# Fitting an antibody to a peptidase A2 domain surface

How can one binding surface accommodate charged side chains, small polar groups and exposed aromatic rings at once? That is the problem posed by this site on a peptidase A2 domain-containing protein from Panagrolaimus, where all three are spread over strands, loops and helices.

Target sequence: MPLCRKILSFDQENVPKIMISPKINGKVFEFILDTGAFATMANKEVWEAIGKPYLHPSNRAVGGIGGHVLPLGRCRVSVEIHGKTSREWLYIIENGMMLFGRNWIDSLTIKIEH

Starting antibody Fv: VH: QVQLQESGAELVRPGASVKLSCKASGYTFTGYYMNWVKQRPGQGLEWIGNIYTATGSINYNQKFKDKATLTVDKSSNTAYIQLSSPTSEDSAVYYCTREEEGIAYWGQGTTLTVSA VL: DIQLTQSPALMSASPGEKVTMTCSASSSVSIIYWYQQKPRSSPKPWIYLTSNLVSGVPARFSGSGSGTSYSLTISSMEAEDAATYYCQQDKRTPYTFGGGTKLELK

A model of the two together, with the target as the first chain:
Amino acid sequence: MPLCRKILSFDQENVPKIMISPKINGKVFEFILDTGAFATMANKEVWEAIGKPYLHPSNRAVGGIGGHVLPLGRCRVSVEIHGKTSREWLYIIENGMMLFGRNWIDSLTIKIEH
Amino acid sequence: QVQLQESGAELVRPGASVKLSCKASGYTFTGYYMNWVKQRPGQGLEWIGNIYTATGSINYNQKFKDKATLTVDKSSNTAYIQLSSPTSEDSAVYYCTREEEGIAYWGQGTTLTVSA
Amino acid sequence: DIQLTQSPALMSASPGEKVTMTCSASSSVSIIYWYQQKPRSSPKPWIYLTSNLVSGVPARFSGSGSGTSYSLTISSMEAEDAATYYCQQDKRTPYTFGGGTKLELK
Repeated sequence: MPLCRKILSFDQENVPKIMISPKINGKVFEFILDTGAFATMANKEVWEAIGKPYLHPSNRAVGGIGGHVLPLGRCRVSVEIHGKTSREWLYIIENGMMLFGRNWIDSLTIKIEH
Repeated sequence: QVQLQESGAELVRPGASVKLSCKASGYTFTGYYMNWVKQRPGQGLEWIGNIYTATGSINYNQKFKDKATLTVDKSSNTAYIQLSSPTSEDSAVYYCTREEEGIAYWGQGTTLTVSA
Repeated sequence: DIQLTQSPALMSASPGEKVTMTCSASSSVSIIYWYQQKPRSSPKPWIYLTSNLVSGVPARFSGSGSGTSYSLTISSMEAEDAATYYCQQDKRTPYTFGGGTKLELK
């Protein structure tokens, strides 16, 4: 069972990132925990790796502090993390970083300390 | 067109393990959850569990974890449910269902009768 | 587990009457699905994602609700609407169904 591990890496201005590793449709991926993003998003490669679940239309622009893009769509996925399993919306973008946003933070009751 | 063809009705004695099948056609089999649902005569619907055909990941209803075993065979586009040590409580119609676009596609159901 | 309670368990309506049945969840689910089932048939998807009618479902049907409280409404009862209706949640495993509302023609 994957544990929530803090993996520190540095981006612009040497700001540390908090990493979180949900199991999505049976496969584990690393995401950047981002309270500045509403939508949890993944790139097209992740969508393909989880079997190309149906993409519902979405006209919500998604992203974080660095800007927003229109996603390819959103799909319902089964998410397991910290012993909890639920169905969640995952937004799929053509390219970009994997962000674990407020919709999953709130729904999966992820506790953010520090 | 999407079709889920379930195996034929079964009559079994208590304790004799049984395996029911659900053959899918009309779509790409991988990339969907296949769900199994139980309905006893005159009663409601109970979700048994599902299996994700792309990864083999399984979610069981804990009530059925020691009763049901879910598998898939990708080469034949078939999902299976195996029921161990059946009792009269297991007599029911068993449905397979697959969700797409929020809409579930249902098999016709397999009636299992466990004789006393 | 999230329990879904449907009310009423049994109801009757005359042709032309407005019918409303409810589905109450023990915790917030945000999305509810509805199925129609007639005797000796598998359940048919009827309303998905709370309020969207499945193709072929008559426009007299509607779904609504949020949080823990959801409803299915028939604006004007027709004989063919007599059936059992089930709600379902898929927010948390185990996925659960309501106990059903049996709608009879009066």

The structures and binding effects described here are inferred by computation, and none is measured. Numbering is sequential along each chain and follows no antibody scheme. Binder residues are marked heavy or light, and all others are the target's. Each variant is built from and compared with the baseline, the best design so far.

## Heavy Y52E and light Y33N

Heavy Tyr52 rests against Asn25 and Ile50 and hydrogen-bonds to the Ile50 backbone, while light Tyr33 grazes Arg76. What is the net effect of swapping in glutamate and asparagine?

A large predicted loss, so the baseline stands. No reliable pose emerges. Losing the heavy-chain ring and its hydrogen bond is a plausible cause, though the swaps cannot be separated.

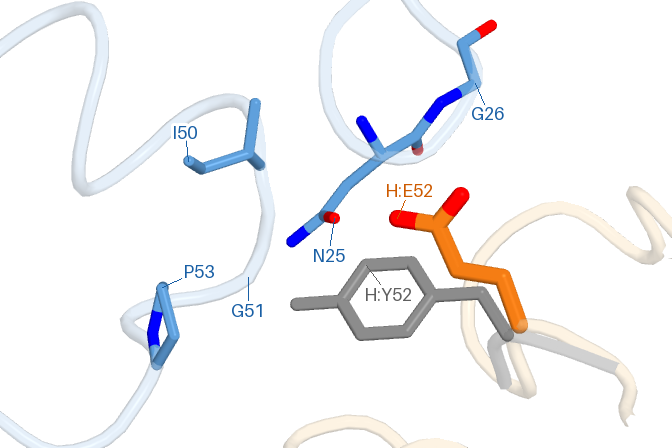
Heavy Y52E is overlaid on the earlier pose, with the old side chain gray, the new one orange, and target Asn25, Ile50 and neighbours blue. In every panel, a dashed line is a polar contact in that particular model; the text counts only contacts that most of the models share.

## Heavy E101R

Heavy Glu101, in CDR-H3, lies against Tyr54 in a target loop. Is arginine likely to hurt the interaction?

Yes, predicted binding falls sharply, and the swap is dropped. The complex cannot be placed with confidence. The reversed charge or longer side chain may be hard to accommodate in this baseline.

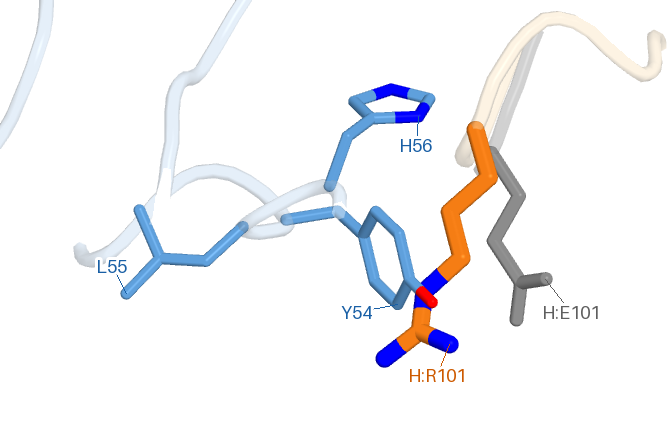
Heavy E101R is overlaid on the earlier pose beside target Tyr54, Leu55 and His56.

## Heavy G31A and A54P

Heavy Gly31, in CDR-H1, brushes Gly51, and heavy Ala54, in CDR-H2, has no steady partner. Would alanine and proline be worth keeping?

No, modelled binding declines steeply and the pose is uncertain. Both swaps restrict the backbone, so either might distort its loop.

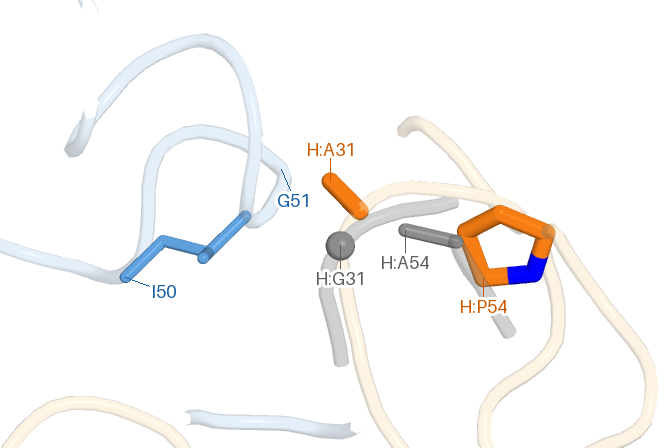
Heavy G31A and A54P are overlaid on the earlier pose near target Ile50 and Gly51.

## Heavy E101R and light I31L

Heavy Glu101 touches Tyr54, and light Ile31, in CDR-L1, sits against Arg76 and Trp89. Do arginine and leucine amount to a gain, a loss or neither?

A large computed loss, with no dependable pose, so neither is kept. The arginine alone already fares badly in this baseline, so we learn only that leucine does not rescue it.

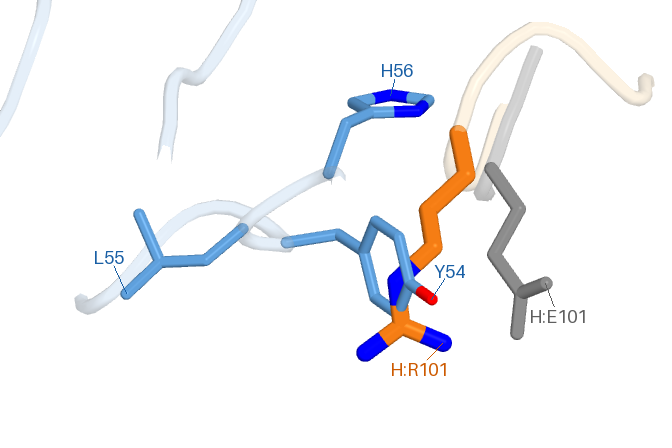
Heavy E101R is laid onto the earlier pose with target Tyr54, Leu55 and His56.

## Heavy S57A

Heavy Ser57, in CDR-H2, just reaches Gly26. What is the net effect of trimming it to alanine?

A predicted gain, and this becomes the baseline. The alanine lightly touches Asn25 and Gly26, while light Arg92 now lies near the like-charged Lys84. These contacts do not explain the gain, though shedding a hydroxyl may make this edge cheaper to pull out of water.

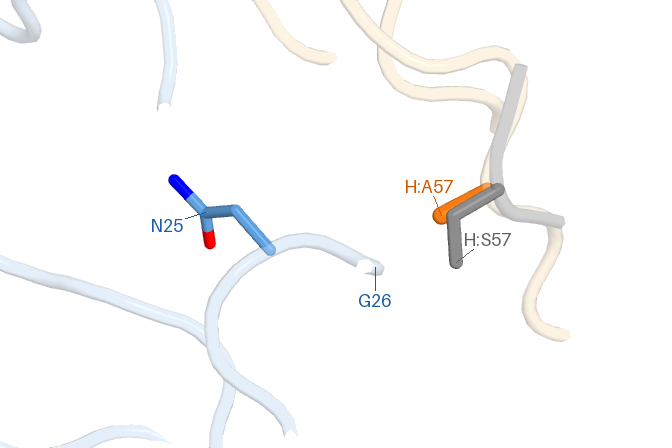
Heavy S57A is shown with target Asn25 and Gly26.

## Heavy E101D and light Y95F

Heavy Glu101 now meets both Tyr54 and His56, and light Tyr95, in CDR-L3, leans on Arg87. Are aspartate and phenylalanine likely to hurt?

Yes, expected binding is far worse, and both are discarded. Without a trustworthy pose, either the shorter acid or the missing hydroxyl could be responsible.

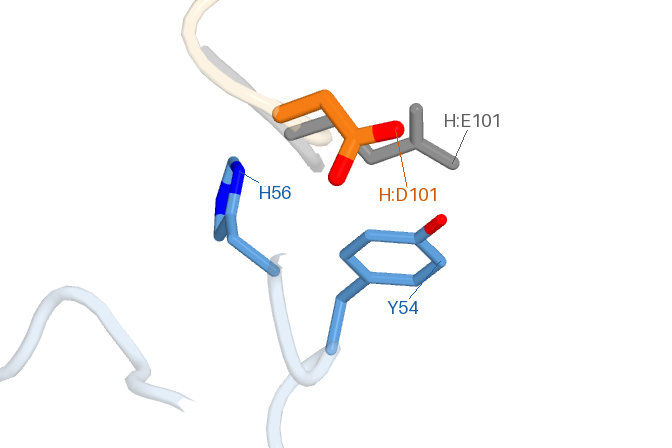
Heavy E101D is shown with target Tyr54 and His56.

## Heavy Y52P and light L49I

Heavy Tyr52, in CDR-H2, contacts Asn25 and Ile50, while light Leu49, in CDR-L2, lies against Trp89. Would proline and isoleucine be worth adopting?

No, predicted binding drops greatly, and no clear pose is found. Both variants that remove heavy Tyr52 fare badly, which suggests that it matters, although each carries a second swap.

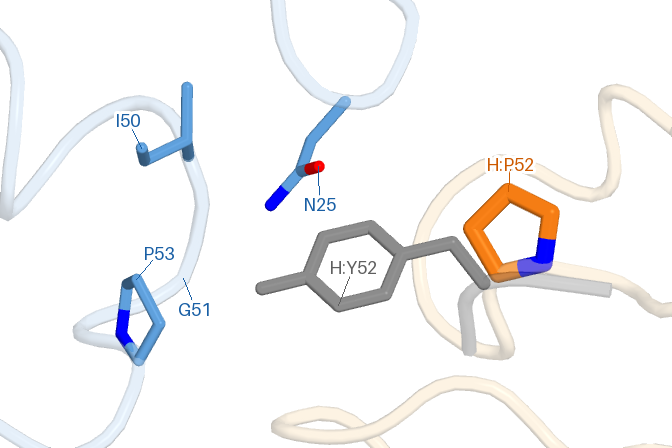
Heavy Y52P is overlaid on the earlier pose among target Asn25, Ile50, Gly51 and Pro53.

## Heavy E101Q and light Y33D

Heavy Glu101 touches Tyr54 and His56, and light Tyr33, in CDR-L1, now hydrogen-bonds to Arg76. Do glutamine and aspartate count as gain, loss or neutral?

A large modelled loss, leaving the baseline unchanged and the pose unresolved. An acid near Arg76 sounds attractive, but aspartate may lack tyrosine's reach. The glutamine could also be at fault.

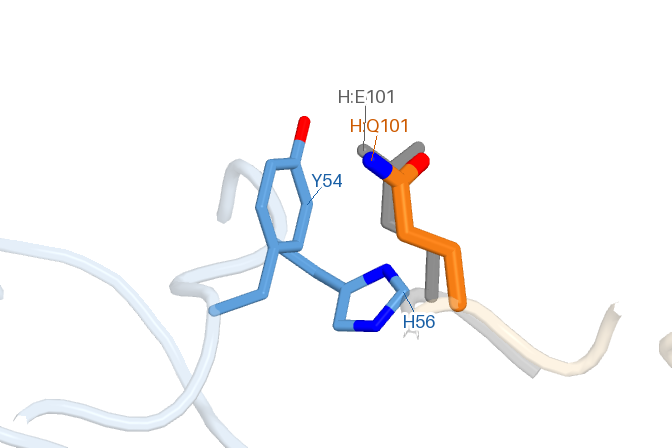
Heavy E101Q is shown beside target Tyr54 and His56.

## Light L49P and R92N

Light Leu49 contacts Trp89. Light Arg92, in CDR-L3, lies along Ser86 near Lys84 and hydrogen-bonds to the Ser107 backbone. What is the net effect of proline and asparagine?

A large predicted loss without a credible pose, so neither stays. Any relief from repulsion by Lys84 is presumably outweighed by asparagine's shorter reach or proline's constraint on the loop.

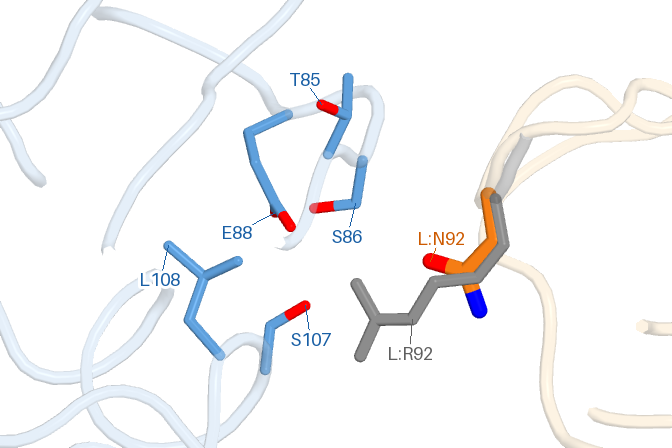
Light R92N is shown with target Thr85, Ser86, Glu88, Ser107 and Leu108.

## Heavy E101R

Heavy Glu101 rests on Tyr54 and His56 in a baseline that now carries heavy Ala57. Is arginine likely to hurt here?

Yes, computed binding is again far worse, with no settled pose, and the swap is set aside. Heavy Ala57 is apparently not enough to accommodate it.

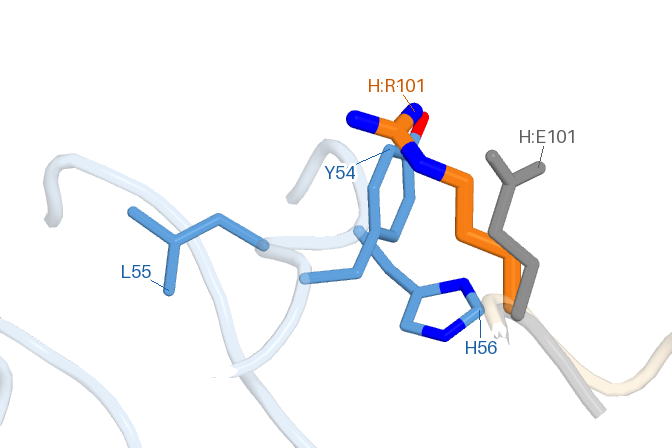
Heavy E101R is superimposed on the earlier pose near target Tyr54, Leu55 and His56.

## Heavy Y33W

Heavy Tyr33, in CDR-H1, presses against Asn25 and Ser78 and hydrogen-bonds to Asn25. Would tryptophan be worth keeping?

Yes, predicted binding improves, and it joins the baseline. Tryptophan touches both residues without the hydrogen bond. Light Lys91 gains a hydrogen bond to the Arg87 backbone, while light Asp90 stops resting on Arg87. The broader ring may cover this patch better.

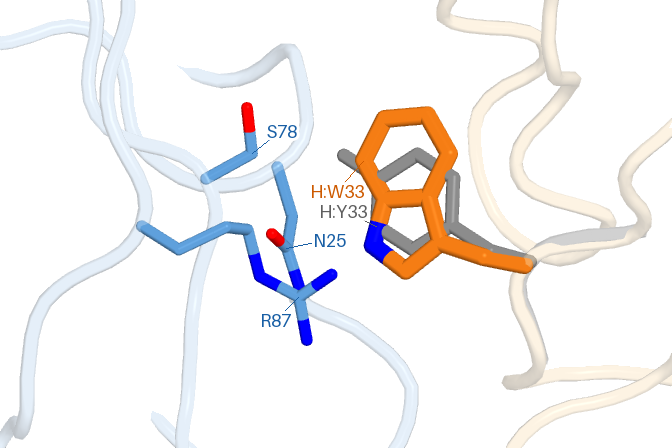
Heavy Y33W is shown with target Asn25, Ser78 and Arg87.

## Heavy E101R and light I32M

Heavy Glu101 now lies against His56, and light Ile32, in CDR-L1, makes no steady target contact. Are arginine and methionine a gain, a loss or neutral?

A large predicted gain, and both enter the baseline. The arginine settles against Tyr54, the methionine has no steady target contact either, and light Tyr95 loses a hydrogen bond to Arg87.

Arginine often pairs well with aromatic rings, but that alone cannot explain why it fares badly in earlier baselines. Light Met32, heavy Trp33 or both may position the loops to accept it.

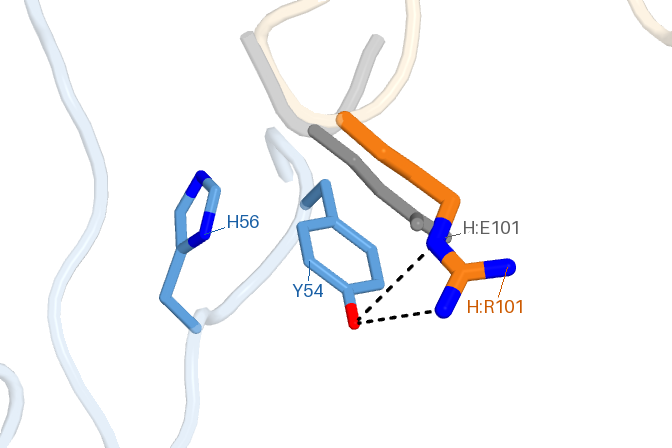
Heavy E101R is shown with target Tyr54 and His56.

## Heavy G102D and light Y95E

Heavy Gly102, in CDR-H3, skims His56, and light Tyr95 leans on Arg87. What is the net effect of aspartate and glutamate?

A modelled gain, and both are carried forward. Heavy Asp102 hydrogen-bonds to His56 and touches Arg76, while light Glu95 forms a salt bridge with Arg87. Heavy Trp33 trades Asn25 for Arg87, and light Thr93 gains a backbone hydrogen bond with Thr85. The acids probably complement the target's arginines, but neither can be credited alone.

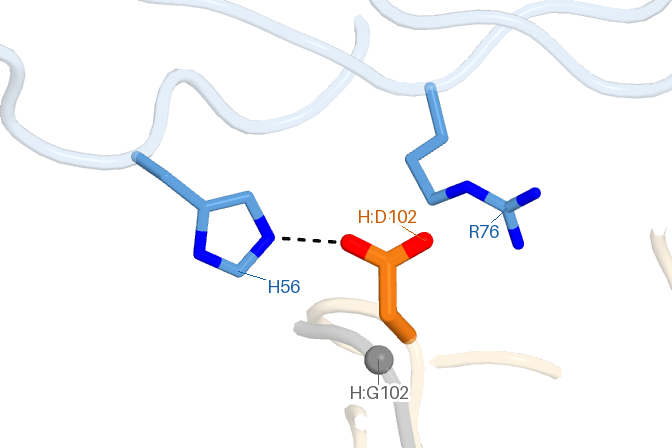
Heavy G102D is shown with target His56 and Arg76.

## Heavy N35D and T55H

Heavy Asn35, in CDR-H1, grazes Arg87. Heavy Thr55, in CDR-H2, touches Lys27 and hydrogen-bonds to the Asn25 backbone. Are aspartate and histidine likely to hurt?

Yes, predicted binding is much worse, and the baseline stands. Histidine keeps threonine's contacts, but aspartate finds no steady target partner. Heavy Trp33 shifts from Arg87 back to Asn25 and heavy Asp102 leaves Arg76, although light Arg92 gains a salt bridge with Glu88. An unpaired acid may unsettle the network around Arg87, though histidine could share the blame.

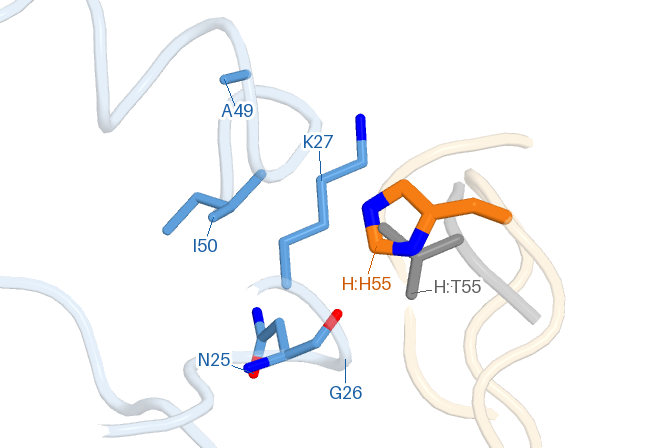
Heavy T55H is shown with target Asn25, Gly26, Lys27, Ala49 and Ile50.

## Light T93R

Light Thr93, in CDR-L3, lies against Thr85, and their backbones share a hydrogen bond. Would arginine be worth keeping?

Not especially: expected binding barely changes, so threonine stays. Arginine still touches Thr85, but the backbone bond disappears, as does the hydrogen bond from light Arg92 to Ser86. Those bonds may contribute little, or something unseen may offset their loss.

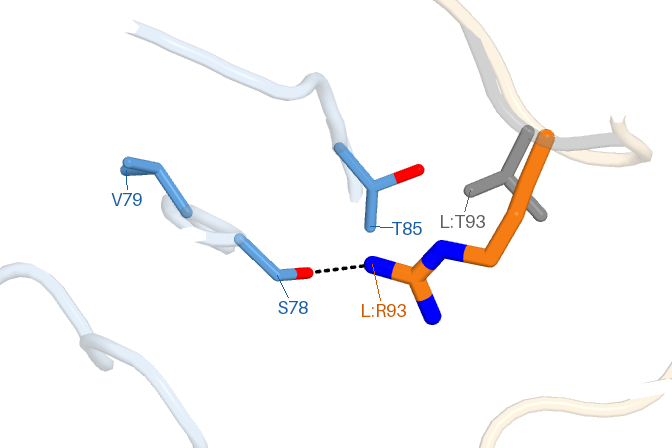
Light T93R is shown with target Ser78, Val79 and Thr85.

## The resulting design and what the target wants

The best design carries heavy Y33W, S57A, E101R and G102D with light I32M and Y95E. It is predicted to bind far better than the start, through a confidently modelled interface.

Final sequence: VH: QVQLQESGAELVRPGASVKLSCKASGYTFTGYWMNWVKQRPGQGLEWIGNIYTATGAINYNQKFKDKATLTVDKSSNTAYIQLSSPTSEDSAVYYCTREERDIAYWGQGTTLTVSA VL: DIQLTQSPALMSASPGEKVTMTCSASSSVSIMYWYQQKPRSSPKPWIYLTSNLVSGVPARFSGSGSGTSYSLTISSMEAEDAATYYCQQDKRTPETFGGGTKLELK

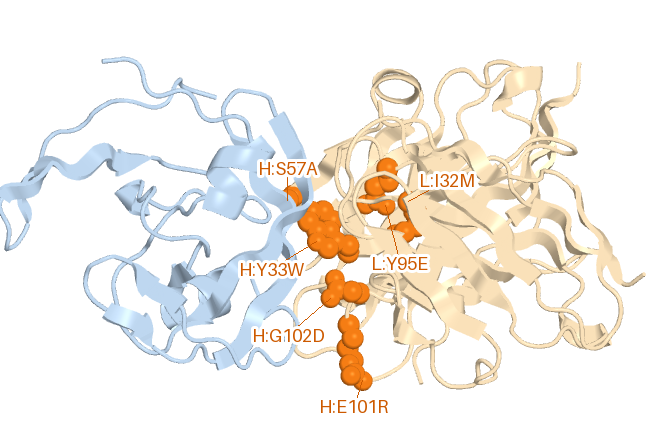
The final complex shows the target in pale blue and the binder in pale orange, with changed side chains as orange spheres.

The predictions favor well-placed acids facing the target's strand arginines. Heavy Glu99 and light Glu95 pair with Arg87, light Asp90 bridges Arg76 and Arg87, and heavy Asp102 reaches Arg76 and His56.

Around these charges, they favor aromatic and aliphatic side chains: heavy Trp33 on Ser78 and Arg87, heavy Tyr52 on Asn25 and Ile50, and light Ile31 and light Leu49 on Trp89. Light Tyr33 hydrogen-bonds to Arg76, while the long, basic light Lys91 and light Arg92 hold the strand from Ser86 to Glu88 and reach Ser107. Alanine is preferred to serine at heavy position 57. Heavy Arg101 against Tyr54 is favored only in designs that also carry heavy Trp33 and light Met32.

On the less certain evidence of paired swaps, the predictions favor avoiding new prolines in the binding loops, the loss of heavy Tyr52 or light Tyr33, and extra acids that find no partner.